Target, a DUF86 domain-containing protein: MAQLSAYSEDLYELVAALDDRGVLRSGEREAWEEGIDDADEISELRTTEEALHKAMLNREGVTEVVSKHTAERTQAFV

Starting binder, a nanobody numbered sequentially along its chain: QVQLVESGGGLVQAGGSLRLSCAASGSTSRIILMGWYRQAPGKQRELVAAIFSKGSIIYADSVKGRFTLSRDNAKNTVYLQMNSLKPEDTAVYYCNVGDGRDYWGQGTQVTVSS

Structure prediction before any mutation:
Amino acid sequence: MAQLSAYSEDLYELVAALDDRGVLRSGEREAWEEGIDDADEISELRTTEEALHKAMLNREGVTEVVSKHTAERTQAFV
Amino acid sequence: QVQLVESGGGLVQAGGSLRLSCAASGSTSRIILMGWYRQAPGKQRELVAAIFSKGSIIYADSVKGRFTLSRDNAKNTVYLQMNSLKPEDTAVYYCNVGDGRDYWGQGTQVTVSS
Repeated sequence: MAQLSAYSEDLYELVAALDDRGVLRSGEREAWEEGIDDADEISELRTTEEALHKAMLNREGVTEVVSKHTAERTQAFV
Repeated sequence: QVQLVESGGGLVQAGGSLRLSCAASGSTSRIILMGWYRQAPGKQRELVAAIFSKGSIIYADSVKGRFTLSRDNAKNTVYLQMNSLKPEDTAVYYCNVGDGRDYWGQGTQVTVSS
């Protein structure tokens, strides 16, 4: 519904921000976008977001982008 | 609850191959992703490979070209074919499954001797 669409757009923005920072490898943006599109409900998007955070954990340049995104999300309802 | 059965680890010489498998059972929700992480002593856990339900696959840079992830949807099972193994691949490998919740296997040791 509206919550699912808003969350989906938020994750697209995070993936775009990671890509803009040069964090993502060739083909990864498309793969993450497919995962976002695949979700039928909030819990599936949360699963995808958690996987994204775990996959990016040790990459250079990621901490600032992910930390900002995570901070914004601590105030969101699902 | 999802239960994960991991197999395929062991000791192998550098340049050798191993195949890991992970079967997921008991899920009442659609599985969104399945994959493998690894953790060497004193290091943080890192992604090795993951596959989304629609088939897109992500690999860590350090394994791309050497490891191949594949899936048998009928069995909810993923396989990690590990070729050209190096001593730096030595770690405990954990199966990870997401279906709205996050599930981890108990881990299987892979040791690559030089």

The site is a largely helical, acidic surface, where the target's E34, D37, D38, D40, E41 and E44 lie alongside the less polar A31, W32, G35, T47 and A51. The nanobody meets it with CDR1, CDR2 and part of its framework, which reaches the target's R25, K54 and A55. Every structure and effect described here comes from computer prediction, not from experiment.

The first step, F52→Y + D99→S, gives a poorer predicted binder. In CDR2, the binder's F52 lies against the target's W32 and G35, while D99 in CDR3 has no lasting contact. The variant cannot be placed reliably. An added hydroxyl may suit that nonpolar patch badly, but neither replacement is tested alone.

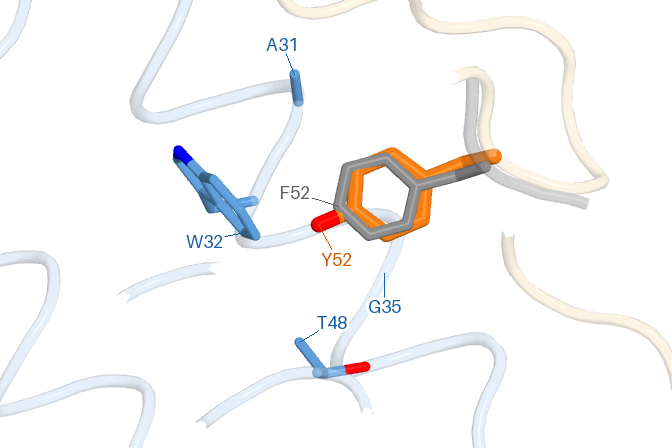
F52→Y near the target's A31, W32, G35 and T48, with the old side chain gray, the new one orange and target residues blue. Throughout, dashed lines are the polar contacts of just the one model drawn; the discussion ignores those that don't recur across predictions.

With K54→D in the binder's CDR2, computed binding goes down sharply. The lysine rests against the target's D38, and with aspartate the pose becomes uncertain. A carboxylate here is probably repelled by the target's acids.

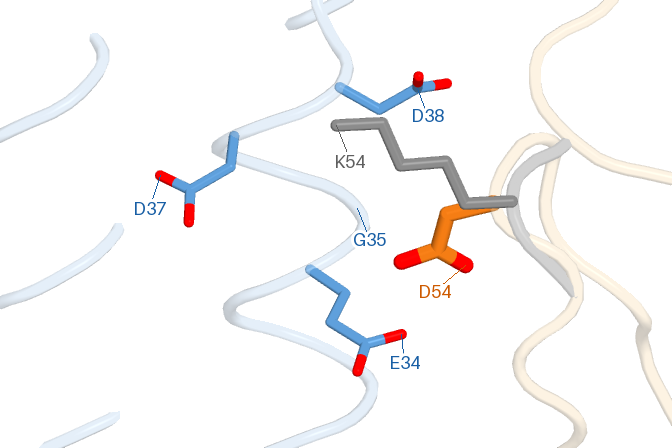
K54→D, overlaid on the earlier pose, with the target's E34, G35, D37 and D38.

I32→N + I58→E makes a much poorer predicted binder. The binder's I32 in CDR1 touches the target's E44 and T47, and its I58 in CDR2 covers the target's A31 and W32. No dependable pose remains. Both replacements make a hydrophobic contact polar, so either could be responsible.

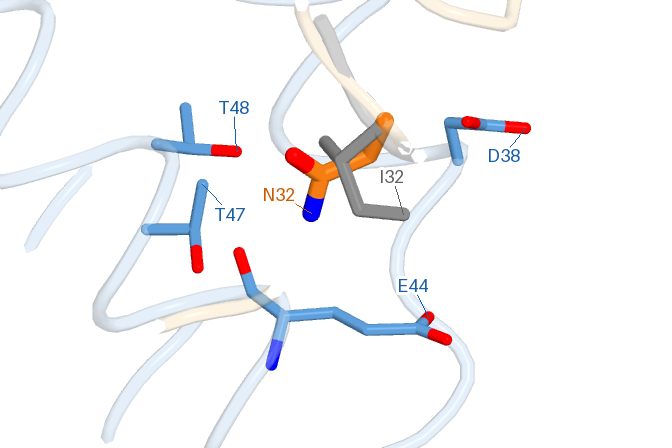
I32→N, overlaid on the earlier pose, with the target's D38, E44, T47 and T48.

After K54→R + G100→A, computed binding is about level. The arginine reaches the target's E34 and forms salt bridges with D37 and D38, while the CDR3 alanine, like the glycine before it, only grazes the surface. The binder's framework L47 also gains contacts with the target's A51 and K54. These additions bring no net benefit, and the starting sequence remains the working design.

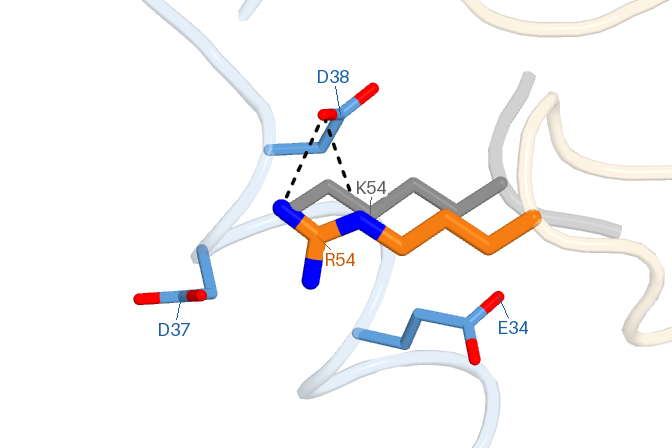
K54→R beside the target's E34, D37 and D38.

R30→G in CDR1 leaves computed binding essentially unchanged, and is not kept. The arginine forms salt bridges with the target's D38, D40 and E44 and a hydrogen bond to the D38 backbone; glycine merely brushes E44. Exposed ion pairs may gain little over the same charges dissolved in water.

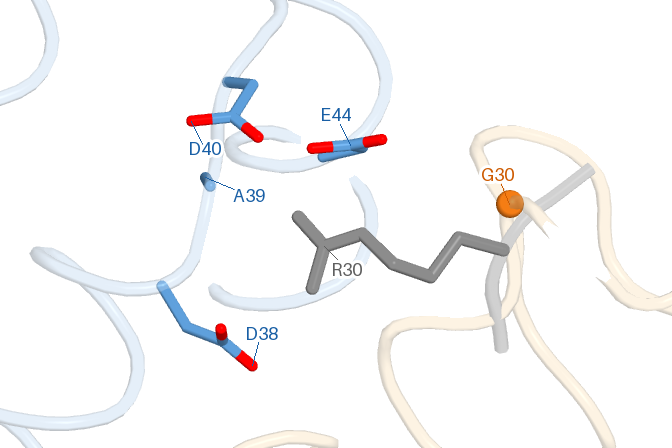
R30→G with the target's D38, A39, D40 and E44.

L33→I + G100→K yields a better predicted binder and becomes the working design. In CDR1, the binder's residue 33 shifts its contact from the target's T47 to A51. In CDR3, lysine lies along the target's E41 and S43 and forms a salt bridge with E41, which glycine cannot do. The binder's K54 also gains a salt bridge to the target's D38, and its D99 backbone a hydrogen bond to T47. Charge pairing is a plausible contributor, though the two replacements share the credit.

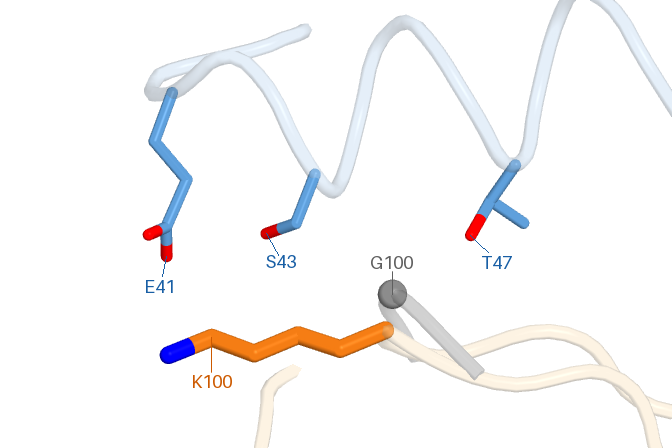
G100→K among the target's E41, S43 and T47.

Computed binding goes down steeply with I58→T. This CDR2 isoleucine now sits against the target's E28 and W32, whereas threonine only hydrogen-bonds to E28. Even a new salt bridge from the binder's K54 to the target's D37 does not compensate, suggesting that nonpolar cover for W32 matters more.

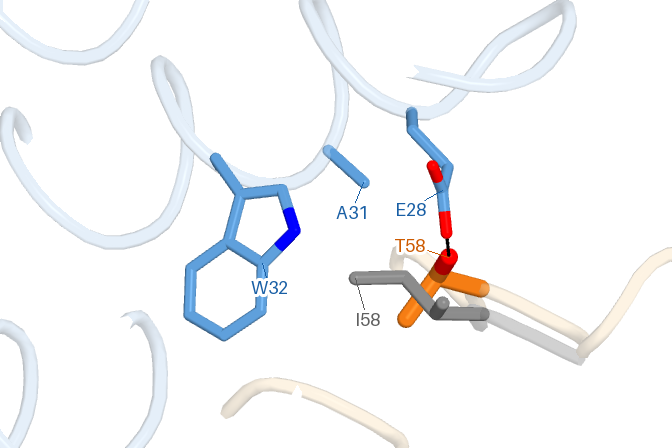
I58→T by the target's E28, A31 and W32.

The R30→W step produces a far poorer predicted binder. Tryptophan leans on the target's D38 without any of the arginine's polar bonds, and the binder's K100 loses touch with the target's S43. Since glycine is tolerated here in the starting design, a bulky ring among acids is a likelier cause than the missing charge.

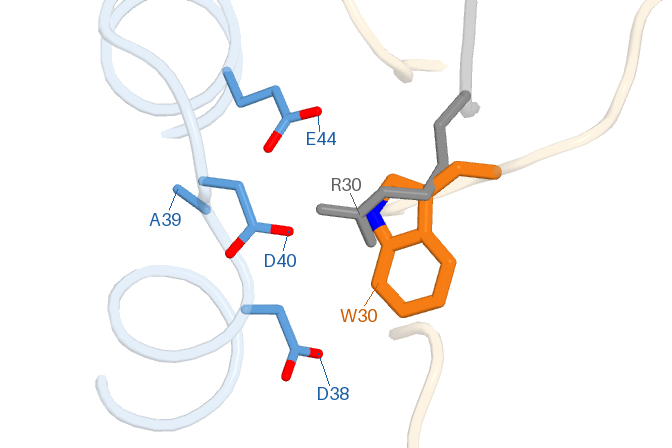
R30→W with the target's D38, A39, D40 and E44.

Computed binding hardly moves with the binder's K54→S. Serine gives up the salt bridge to the target's D38 and only skims E34 and D38, while the binder's F52 loses contact with G35. The positive charge appears dispensable, though the working design keeps it.

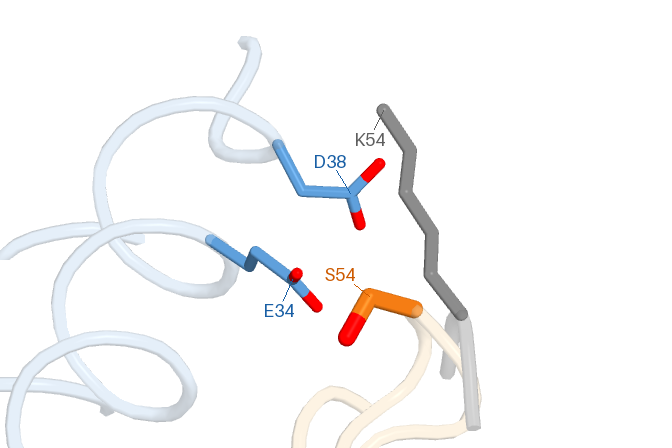
K54→S next to the target's E34 and D38.

The binder's K54→D, this time on the updated working design, again gives a much poorer predicted binder. The lysine's contacts with the target's E34 and D38 give way to an unreliable pose. With serine tolerated, repulsion explains this better than the lost salt bridge.

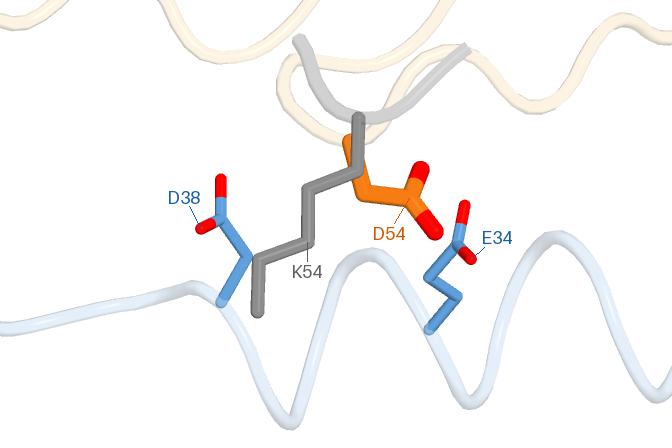
K54→D, overlaid on the earlier pose, with the target's E34 and D38.

With N96→G in CDR3, computed binding goes down. Asparagine hydrogen-bonds to the target's K54, while glycine makes no persistent contact. The interface also rearranges: the binder's L47 and Y59 gain backbone hydrogen bonds, but its K54, I58 and D61 lose interactions with the target's D38, E28 and R25, respectively. A loosened loop base may be the cause.

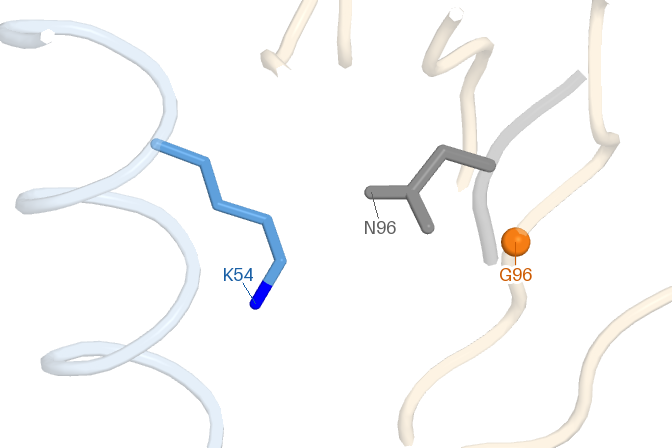
N96→G near the target's K54.

S53→H + I58→K, both in CDR2, is a far poorer predicted binder. The serine hydrogen-bonds to the target's D38 and the isoleucine meets E28 and W32; the variant has no trustworthy placement. Histidine may crowd D38, or lysine may cover W32 poorly, but the effects cannot be separated.

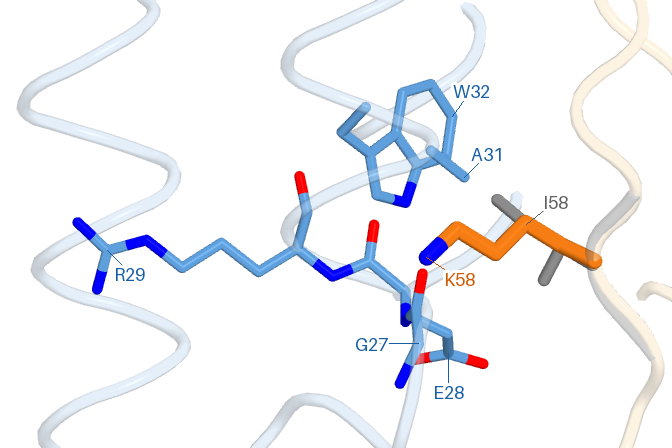
I58→K, overlaid on the earlier pose, with the target's G27, E28, R29, A31 and W32.

Computed binding goes up with G98→V in CDR3, and the working design takes it on. Valine settles against the target's T47, which glycine hardly reaches, and the binder's I32 and I33 gain contacts with the target's G35 and W32. Closer nonpolar packing seems to outweigh the loss of the binder's K54 salt bridge to D38, its K100 contact with S43 and its N96 hydrogen bond. That last bond is therefore unlikely to be essential.

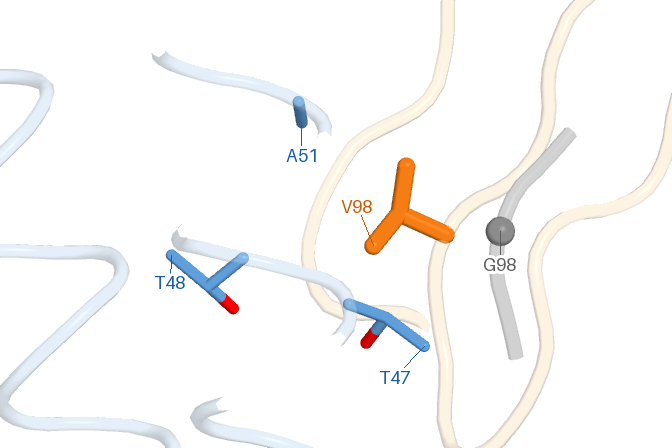
G98→V beside the target's T47, T48 and A51.

V98→L + K100→G sends computed binding far down. In CDR3, the valine touches the target's T47, and the lysine lies along E44 and pairs with E41. Without them the pose is uncertain. Leucine may fit badly, glycine may cost a useful charge, or both.

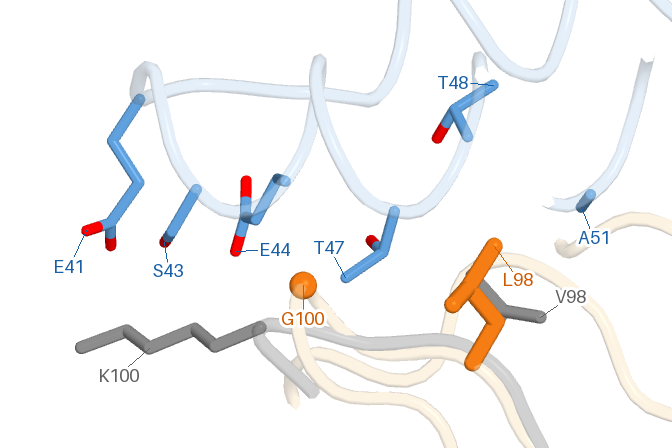
V98→L + K100→G, overlaid on the earlier pose, with the target's E41, S43, E44, T47, T48 and A51.

D99→Q in CDR3 makes a better predicted binder and joins the working design. Both residues hydrogen-bond to the target's T47 through their backbone, so contacts do not explain the gain. Removing a negative charge near an acidic surface may help.

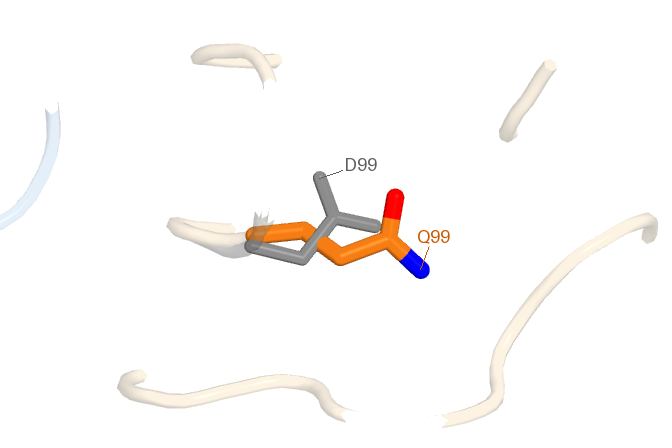
D99→Q, with no target residue close enough to be drawn.

For R101→K in CDR3, computed binding stays about the same, and arginine is retained. Both side chains are positive and make only glancing contact with the target's T47, so little changes.

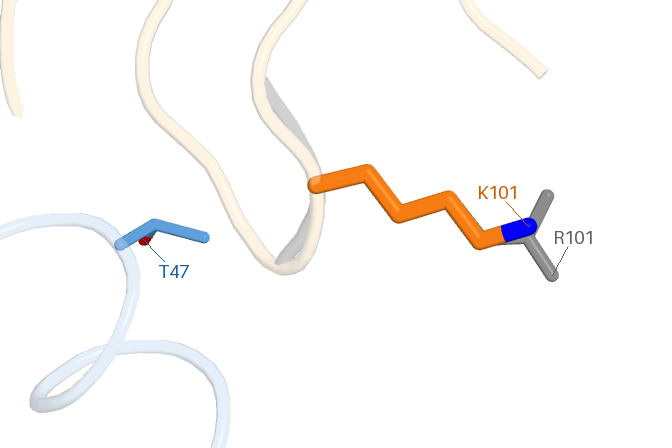
R101→K near the target's T47.

The best design carries L33→I + G98→V + D99→Q + G100→K and is a far better predicted binder than the start, with a confidently modelled interface: QVQLVESGGGLVQAGGSLRLSCAASGSTSRIIIMGWYRQAPGKQRELVAAIFSKGSIIYADSVKGRFTLSRDNAKNTVYLQMNSLKPEDTAVYYCNVVQKRDYWGQGTQVTVSS

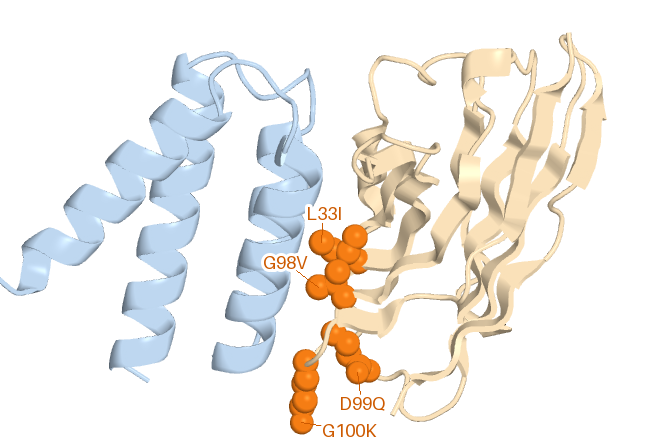
The final complex, target pale blue and binder pale orange, with side chains that differ from the start as orange spheres.

Against this target, the predictions favor nonpolar packing bordered by neutral or positive residues. The binder's I58, F52 and I33 surround the target's W32, with I32 nearby at G35; the clearest evidence is for hydrophobic bulk at 58. In CDR3 they favor valine at 98 against the target's T47, glutamine over aspartate at 99, asparagine over glycine at 96, and probably lysine at 100 facing E41. The binder's small polar S53 and S56 bond to the target's D38 and E34, though neither is tested alone. Binder positions 30 and 54 can do without their salt bridges, but the predictions warn against tryptophan at 30, aspartate at 54, and polar or charged residues at 58.